The target was a bacterial UDP-glucuronate decarboxylase: MRILITGGAGFLGSHLSDAFIARGDEVFVLDTGSIAKVRHLLDEPRFHYIHDTIFNLELLDGLAAKVDLIYHLAAVVGVEYYVGDPYETLNVNVNGTQNVLKAAYKYNRKVIFSSTSEVYGRNPKVPWSEDDDRVLGATTIDRWCYSTSKAVGEHFCFAYYKLGLPIVVLRYFNVYGPRLDRIDVGRLFTIFMGQLLRGADLTVIGDGSQTRCFTFVSDAVAATVAAGVKNTADGHALNVGMEVETSVLEFAKMMLELYRGAKSKIRFVTQEEIYGKSYEDIPRRVPDNTKMRKLLGVEPKISLREGAAMTMEWFRYEANA

The starting design was a 63-residue minibinder: MSERRRLHIAYTRFYITLRAVFGEDADALGDPDYREEFAKRMGEDPETARRAWEFYLERRREF

A model of the two together, with the target as the first chain:
Amino acid sequence: MRILITGGAGFLGSHLSDAFIARGDEVFVLDTGSIAKVRHLLDEPRFHYIHDTIFNLELLDGLAAKVDLIYHLAAVVGVEYYVGDPYETLNVNVNGTQNVLKAAYKYNRKVIFSSTSEVYGRNPKVPWSEDDDRVLGATTIDRWCYSTSKAVGEHFCFAYYKLGLPIVVLRYFNVYGPRLDRIDVGRLFTIFMGQLLRGADLTVIGDGSQTRCFTFVSDAVAATVAAGVKNTADGHALNVGMEVETSVLEFAKMMLELYRGAKSKIRFVTQEEIYGKSYEDIPRRVPDNTKMRKLLGVEPKISLREGAAMTMEWFRYEANA
Amino acid sequence: MSERRRLHIAYTRFYITLRAVFGEDADALGDPDYREEFAKRMGEDPETARRAWEFYLERRREF
């Protein structure tokens, strides 16, 4: 098959590119970002890196006509970006998604849409099933624009499905692994990793009783590949995530155990100290994986301890590069 | 790029892709015939694949 991956040079996209190359497929990556995560593929004749944007409509049309399957991963992701530039977040995630779906619909190319557990918002009733309500904060609070932008993308996907376009929506839960970007910003893993590398204390908000389900990237890629190559999930939204809850405090302790020679201690901080006043947090994010198991035949296999050890080693080699 | 970083990148690709695509754990790469076939699928040369496997064995003993 010929596969288009928008955002295919990013964290998840680079692993998905490796996966399709290993399957014997031809991969076309459309991405505005650095080639660093896919440099090892540049000499592979079946891998094509196109450094351009999903707003280049003529290019996107030509790529959609050429390929058999489209993975739409290109998006603005990260709290620092949605708060810092909500216009760009909305423009890329809403209008950029429309561009991809319009091109895909023209040639009847199946789309796998990268959505997020953020679409559930602060719904307190975990584990979340895919038909559960979205519970969101006010539109005047910028952190919510990402959830809204992805939900609009989901609605377009389902609208196009009713018009005959095969689609699958994947809602990822805290995916981590090698090639995860940006120590000190964004994700809990990368914040703690940066602190460990500097010998700074691990900052745990509150008592650290809040939990996350950390999904190792190989488990996310397994579900993502299956969603495209099988037709059993067409027209569905699916949670993709680890079902095991880990508190932030447990995770901080685990990272200290795994980081050989750690000088860091755990320091408890307030949410205001880190994010300022009036920051809304989501205390639990737990997927119900029933649909992923039934429709894709996959389940999470990698424990947080094993996945964190491998990810931590990757960051240590990057820091020494 | 240092050789050790290249080997770590190769091993990481193999570990993640093997589990994600083929449903196998990293110990499957202990078989040299399987490792060579898998390296070819990944577009990687067999010698780099062998050295990446040896690198993994060193790191595994440390965990």
């Amino acid at each position: 098959m010929r596969i288009l991956i928008t955002g295919g040079a990013g964290f998840l996209g680079s692993h998905l590119s490796d996966a399709f190359i290993a399957r014997g497929d031809e991969v076309f990556v459309l991405d505005t970002g650095s080639i660093a995560k896919v440099r090892h593929l540049l000499d592979e004749p079946r891998f094509h890196y196109i450094h351009d944007t999903i707003f280049n409509l003529e290019l996107l049309d030509g790529l959609a006509a050429k390929v058999d399957l489209i993975y739409h991963l290109a998006a603005v992701v990260g709290v620092e970006y949605y708060v810092g530039d909500p216009y760009e977040t909305l423009n890329v995630n809403v209008n950029g998604t429309q561009n991809v779906l319009k091109a895909a619909y023209k040639y009847n190319r199946k789309v796998i849409f990268s959505s997020t557990s953020e679409v559930y918002g602060r719904n307190p009733k975990v584990p979340w099933s895919e038909d559960d309500d979205r519970v969101l904060g006010a539109t005047t609070i910028d952190r919510w624009c990402y959830s809204t932008s992805k939900a609009v993308g989901e609605h377009f996907c389902f609208a196009y499905y009713k018009l005959g376009l095969p689609i699958v929506v994947l809602r990822y839960f805290n995916v981590y692994g090698p090639r995860l970007d940006r120590i000190d910003v964004g994700r809990l893993f990368t914040i703690f990793m940066g602190q460990l590398l500097r010998g700074a204390d691990l900052t745990v908000i509150g008592d650290g009783s809040q939990t996350r389900c950390f999904t190792f990237v190989s488990d996310a890629v397994a579900a993502t590949v299956a969603a495209g190559v099988k037709n059993t999930a067409d027209g569905h939204a699916l949670n993709v995530g680890m079902e095991v809850e880990t508190s932030v405090l447990e995770f901080a302790k685990m990272m200290l155990e795994l980081y050989r020679g750690a000088k860091s201690k755990i320091r408890f901080v307030t949410q205001e100290e880190i994010y300022g006043k009036s920051y809304e947090d989501i205390p639990r994010r737990v997927p119900d994986n029933t649909k992923m198991r039934k429709l894709l035949g996959v389940e999470p296999k990698i424990s947080l301890r094993e996945g964190a050890a491998m990810t931590m080693e990757w960051f240590r080699y990057e820091a020494n590069a | 790029m240092s050789e050790r970083r290249r080997l770590h990148i190769a091993y990481t690709r193999f570990y993640i892709t093997l589990r994600a695509v083929f449903g196998e754990d990293a110990d499957a790469l202990g078989d040299p015939d399987y490792r060579e076939e898998f390296a070819k699928r990944m577009g990687e040369d067999p010698e780099t694949a062998r050295r990446a496997w040896e690198f993994y064995l060193e790191r595994r003993r440390e965990f």

The site was largely helical. Nonpolar target residues, including Pro178, Phe216, Val217 and Met310, lay among the acids Asp18, Glu306, Glu313 and Glu318. The binder presented its first helix to this surface, with further contacts from its third and fourth. All structures and outcomes described here were computed, and none was measured by experiment. Each candidate was built on the current lead, initially the starting design, and compared with it.

The first candidate, I9R with T17V, was expected to improve binding. Both replacements lay in the binder's first helix. Ile9 had found no steady partner, whereas Arg9 formed a salt bridge with target Glu318. Val17 rested against target Asp18, which threonine had only grazed, and binder Arg13 lost its bridge to that acid. The new charge pair was a plausible source of the gain, although this comparison did not separate the replacements. Both were carried forward.

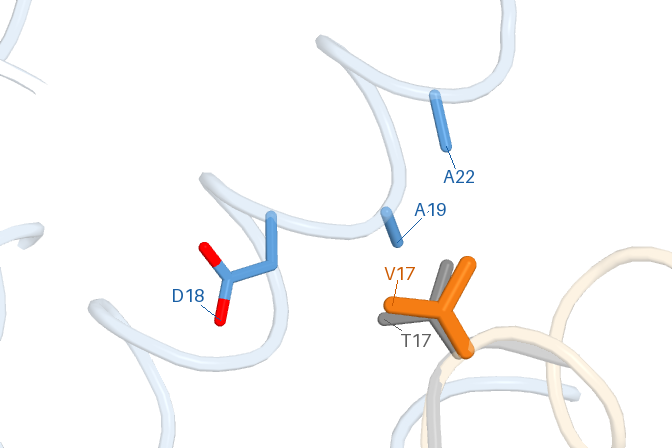
T17V beside target Asp18, Ala19 and Ala22, with the old side chain in gray, the new one in orange and target residues in blue. Throughout, dashed lines are the polar contacts of just the one model drawn; the text goes by what most predictions agree on, which may be fewer bonds.

The combination of R4E, M42L and F63W left predicted affinity about level. At the binder's C terminus, the larger Trp63 reached target Ala309 and Met310, where phenylalanine had held no steady contact. Binder Glu4 still touched target Tyr317 but lacked arginine's hydrogen bond, and Leu42 kept methionine's contact with target Ala22. The effects may have been small or may have cancelled, and the current lead was retained.

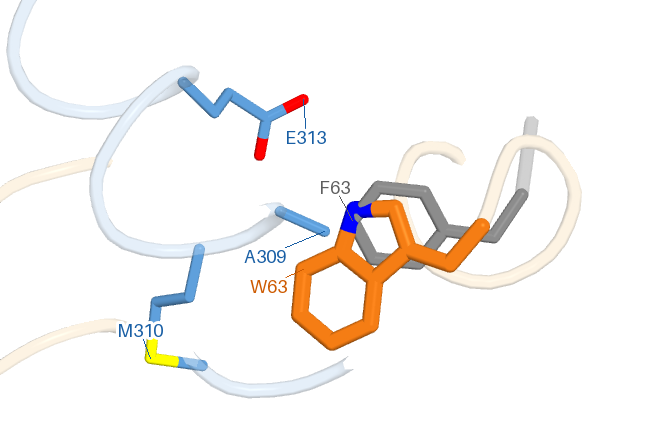
F63W beside target Ala309, Met310 and Glu313.

In silico, R9F with R13N lowered affinity for the target. Binder Phe9 lay against target Trp314, giving up the bridge to Glu318. One turn along the helix, Asn13 hydrogen-bonded to target Arg179, relieving a close approach of like charges but losing contact with Asp18 and His40. The new interactions apparently did not repay what the long arginines had supplied, and neither replacement was kept.

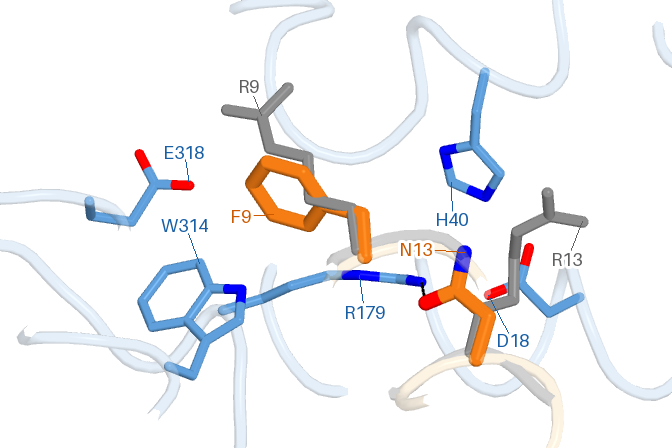
R13N and R9F among target Asp18, His40, Arg179, Trp314 and Glu318.

For H8F, V17R and R19M together, the prediction was far worse binding. The binder could not be placed with confidence, so its new contacts were unknown. In the current lead, His8 had lain against target Glu313, Trp314 and Tyr317, Val17 against Asp18, and Arg19 against Ile302 while bridging to Glu306. Methionine could not preserve that charge pair, but the added bulk at position 8 or 17 might also have disturbed the first helix's fit.

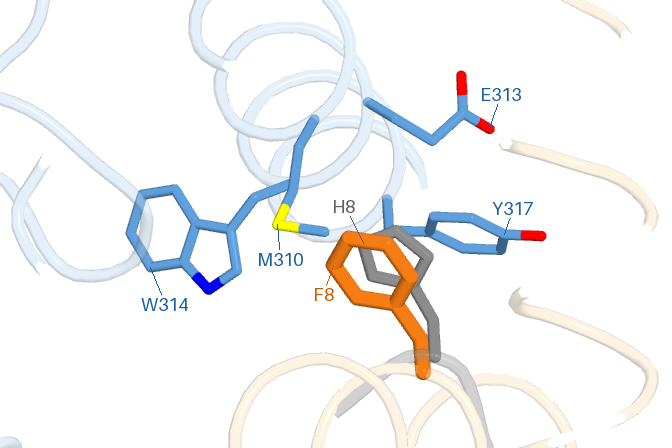
H8F with target Met310, Glu313, Trp314 and Tyr317.

H8Y, R19P and R59Y were expected to weaken binding greatly. Binder Tyr8 kept histidine's neighbours and added a hydrogen bond to the backbone of target Met310. In the fourth helix, Tyr59 bonded to the backbone of target Ala309 but surrendered a salt bridge with Glu313. Pro19 lost target Ile302 and Glu306 and merely brushed Ser218. Removing charge pairs from an acidic surface was a likely cost, as was placing proline, which lacks a backbone hydrogen-bond donor, in a helix.

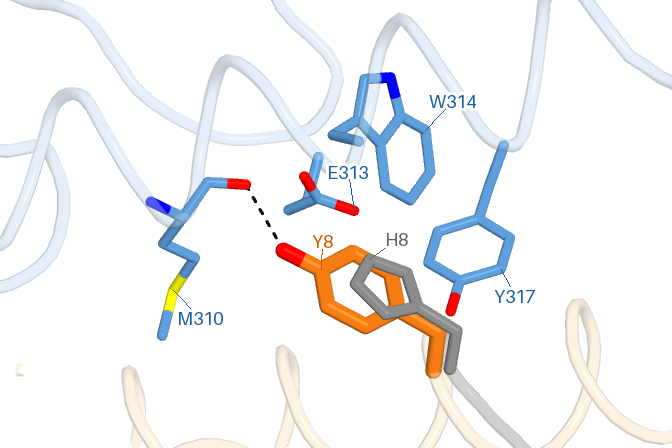
H8Y beside target Met310, Glu313, Trp314 and Tyr317.

The candidate bearing R9Q and G43E showed a large loss of predicted affinity. Binder Gln9 still reached target Glu318, but through a hydrogen bond instead of a salt bridge. In a binder loop, Glu43 brought a negative charge close to target Glu44, which glycine had scarcely touched. Weaker attraction, new repulsion or the loss of glycine's backbone freedom could each have contributed, and the current lead stood.

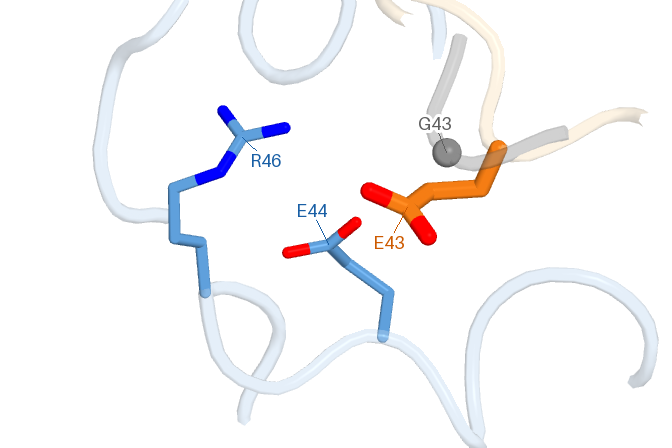
G43E near target Glu44 and Arg46.

In silico, Y15L, A20N and F55N sharply reduced affinity, and no reliable arrangement of the complex emerged. Binder Tyr15 had contacted target Phe216 and Met310 and hydrogen-bonded to Glu306, while Phe55, in the fourth helix, had leaned on target Tyr317. Binder Ala20 had fitted against target Ser218, Val221 and Ala222. A larger, polar asparagine may have been hard to accommodate in place of that methyl group, though its share of the loss was unresolved.

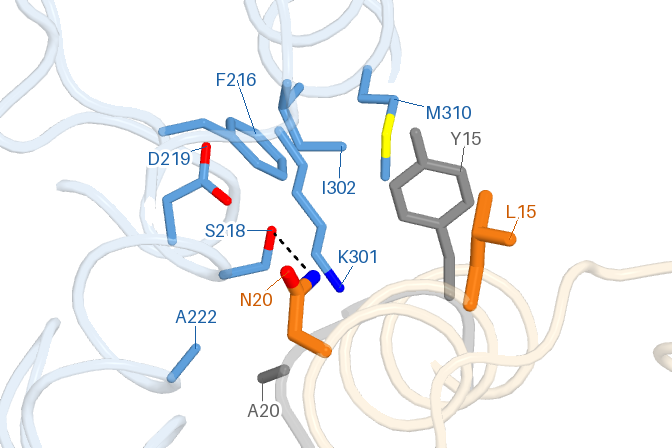
A20N and Y15L with target Phe216, Ser218, Asp219, Ala222, Lys301, Ile302 and Met310.

For R59K with E62M, both in the fourth helix, the prediction was no real difference. Binder Lys59 preserved the salt bridge with target Glu313, although it also approached the like charge of Arg260. Met62 only skimmed that target arginine, as glutamate had in the current lead. Either positive side chain therefore seemed adequate at position 59. The candidate was not adopted.

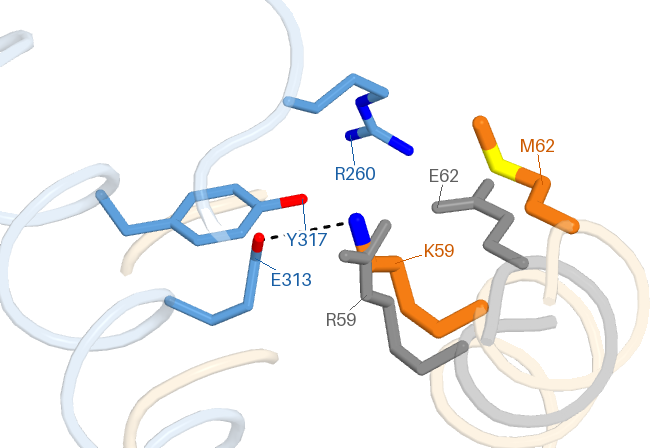
R59K and E62M near target Arg260, Glu313 and Tyr317.

V17T with K40R was expected to leave binding much as it was. The restored Thr17 again only grazed target Asp18, Ala19 and Ala22, and binder Arg13 recovered its bridge to Asp18. In the third helix, Arg40 remained as marginal to target Arg46 as lysine had been. Since valine could be withdrawn without evident cost, the earlier gain probably owed more to Arg9. The current lead stayed unchanged.

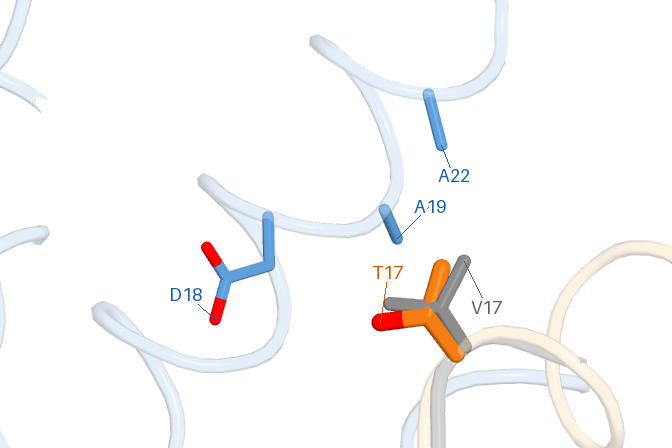
V17T beside target Asp18, Ala19 and Ala22.

Combining H8Y, V17E and E62S produced a steep fall in predicted affinity. Binder Tyr8 again bonded to the backbone of target Met310, while Ser62 had no steady partner. Glu17 hydrogen-bonded to target His15 and fitted against Ala19, but it also set its carboxylate beside that of Asp18. Repulsion there may have outweighed the added contacts. Tyrosine's bulk at position 8 was another possible cause, since both candidates containing it had fared badly.

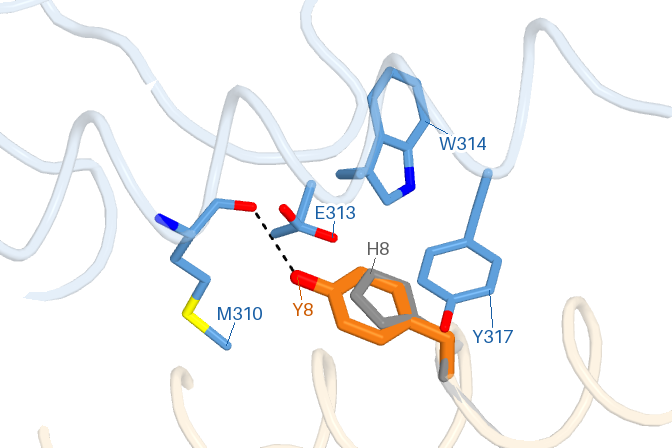
H8Y among target Met310, Glu313, Trp314 and Tyr317.

In silico, Y15M, I16L and R41L lowered affinity by a wide margin. Binder Met15 retained target Met310 but lost tyrosine's contacts with Phe216 and Glu306. Leu16 stayed against target Pro178, Phe216 and Val217, exchanging His15 and Ser218 for Met310, while Leu41 in the third helix still met target Ala22. Binder Ala20 also lost touch with target Ala222. Leucine's different branching at position 16 may have shifted the seating of the first helix, but the replacements were not tested singly.

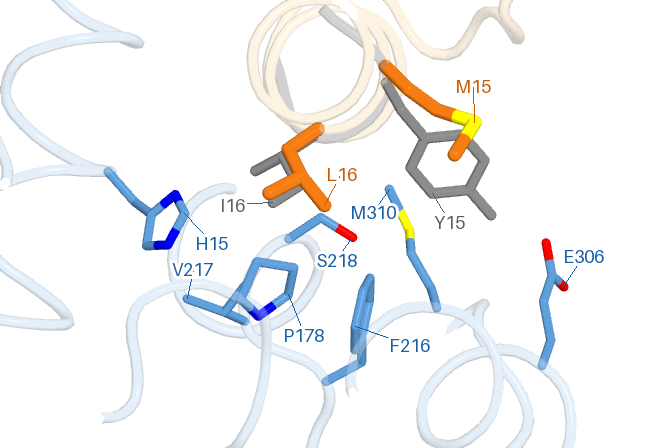
I16L and Y15M against target His15, Pro178, Phe216, Val217, Ser218, Glu306 and Met310.

For R4E, R5L and F14L, the computed verdict was little change. Near the start of the first helix, Glu4 lost the hydrogen bond to target Tyr317, while Leu5 reached that ring and kept arginine's contacts with Glu318 and Ala321. Binder position 14 made no steady target contact with either side chain. This end of the helix appeared tolerant even of a charge reversal, but none of the replacements was carried forward.

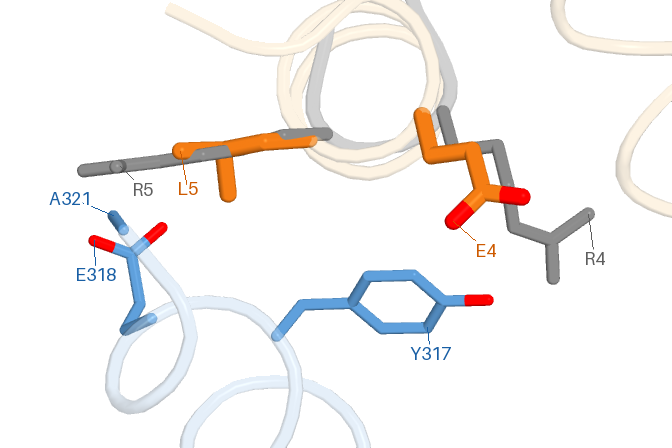
R5L and R4E beside target Tyr317, Glu318 and Ala321.

A20E with F22L was expected to weaken binding severely. The modelled placement was too uncertain to yield new contacts. Binder Phe22 had touched target Ala22, and leucine at least preserved its nonpolar character. Glutamate at position 20 introduced both length and charge where alanine had nestled against target Ser218, Val221 and Ala222. Taken with the earlier asparagine candidate, this suggested little room at that position, although neither case isolated it.

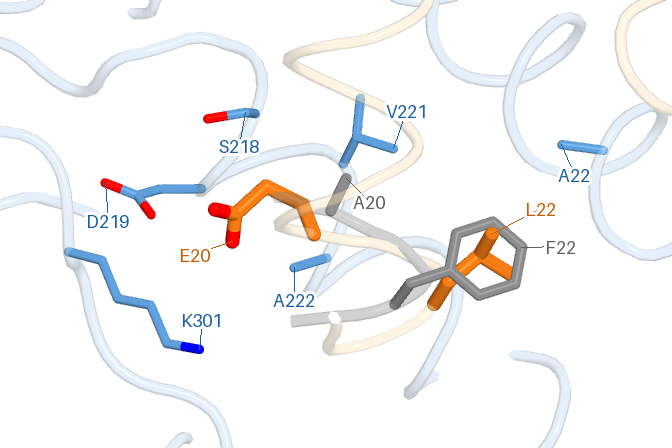
A20E and F22L with target Ala22, Ser218, Asp219, Val221, Ala222 and Lys301.

The candidate with H8V, Y15A and F63W gained predicted affinity. Binder Val8 kept only target Tyr317, and Ala15 only Met310, while Trp63 spread across target Ala309, Met310 and Glu313. Binder Thr12 gained contact with target Met310, and binder Arg41 bonded to the backbone of target Ala22, although the binder's Arg4 lost its hydrogen bond and its Phe22 lost contact.

Tryptophan had brought no net benefit in its earlier combination, so the smaller side chains on the first helix may have let it, or the whole binder, settle more favorably. No single replacement could be credited, but the contacts lost with His8 and Tyr15 were evidently dispensable in this setting. The candidate became the current lead, with all three carried forward.

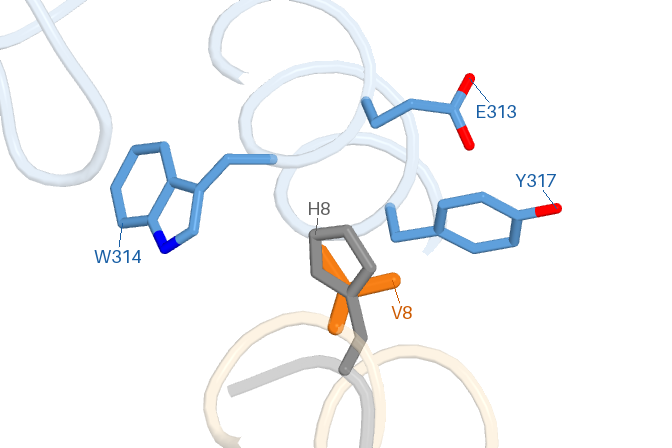
H8V beside target Glu313, Trp314 and Tyr317.

In silico, A15V with I16Y greatly diminished affinity and left the binder without a dependable position on the target. Binder Ala15 had touched target Met310, and Ile16 had been surrounded by target His15, Pro178, Phe216, Val217 and Ser218. A tyrosine ring was plausibly too large for that space, and the earlier leucine candidate hinted that shape mattered as well. Valine, less favorable in a helix than alanine, might have added to the cost.

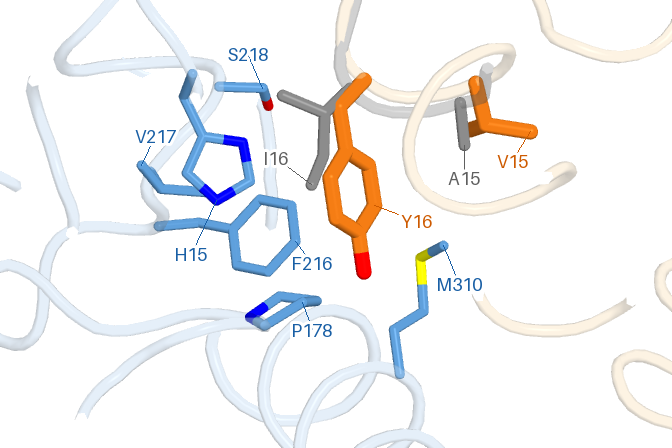
I16Y and A15V with target His15, Pro178, Phe216, Val217, Ser218 and Met310.

For R5L, M42L and E62L, the prediction was essentially a tie with the current lead. Binder Leu5 gave up a salt bridge with target Glu318 but lay against that residue and Tyr317. Leu42 met target Ala22 more fully than methionine had. Leu62 preserved a hydrogen bond to target Arg260, which was made through the binder's backbone and so did not require glutamate. The replacements were not kept.

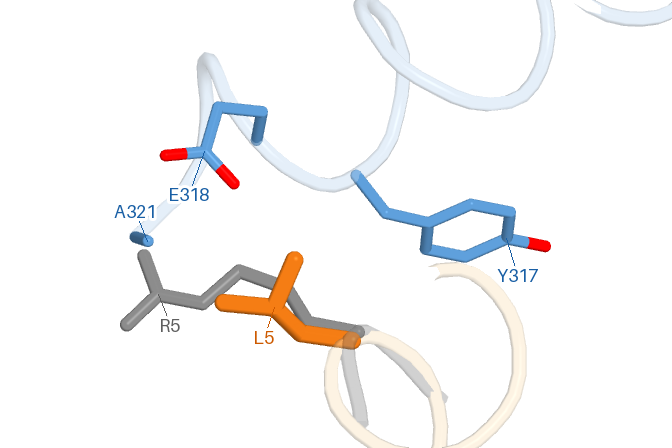
R5L beside target Tyr317, Glu318 and Ala321.

R5L, T12S and W53Y were expected to leave binding about the same. Binder Leu5 again traded its salt bridge for contact with target Tyr317, perhaps at little cost because Arg9 still paired with target Glu318. Ser12 held target Pro178 and Met310 without threonine's methyl group, and position 53 in the fourth helix made no steady target contact before or after. The current lead was retained.

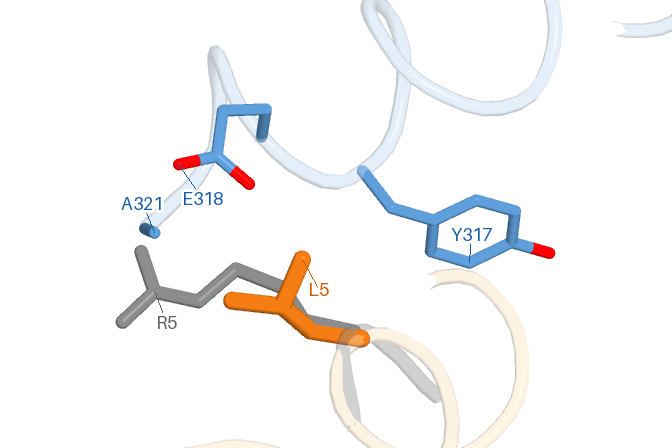
R5L against target Tyr317, Glu318 and Ala321.

The best design overall thus carried H8V, I9R, Y15A, T17V and F63W. It was predicted to bind far better than the starting design, and its interface was modelled with confidence.

Its sequence was: MSERRRLVRAYTRFAIVLRAVFGEDADALGDPDYREEFAKRMGEDPETARRAWEFYLERRREW

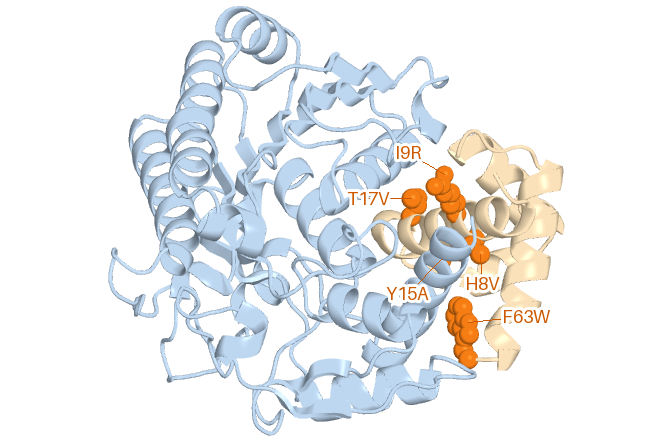
The whole final complex, with the target in pale blue, the binder in pale orange and side chains that differ from the start as orange spheres.

The predictions favored a binder whose first helix combined a close nonpolar fit with positive charges facing the target's acids. Binder Ile16 sat against target Pro178, Phe216 and Val217, and a small Ala20 against Ser218, Val221 and Ala222. Binder Arg9 and Arg19 paired with target Glu318 and Glu306, respectively, while arginine or lysine at position 59 served Glu313. Compact Val8 and Ala15 were favored as a set with the large terminal Trp63. Binder positions 4, 5, 14, 40, 42 and 53 tolerated the replacements tried, as did position 12 with serine and position 62 with methionine or leucine.

The features to avoid were inferred from combined replacements and were correspondingly less certain. The predictions disfavored candidates that enlarged binder position 20, reshaped position 16, removed the positive charge at 9 or 19, or put phenylalanine or tyrosine at 8. They also disfavored those with proline in the first helix or an acid beside target Asp18 or Glu44. Several such candidates gained hydrogen bonds and still lost predicted affinity, suggesting that side-chain fit and complementary charge mattered more at this site than added polar contacts.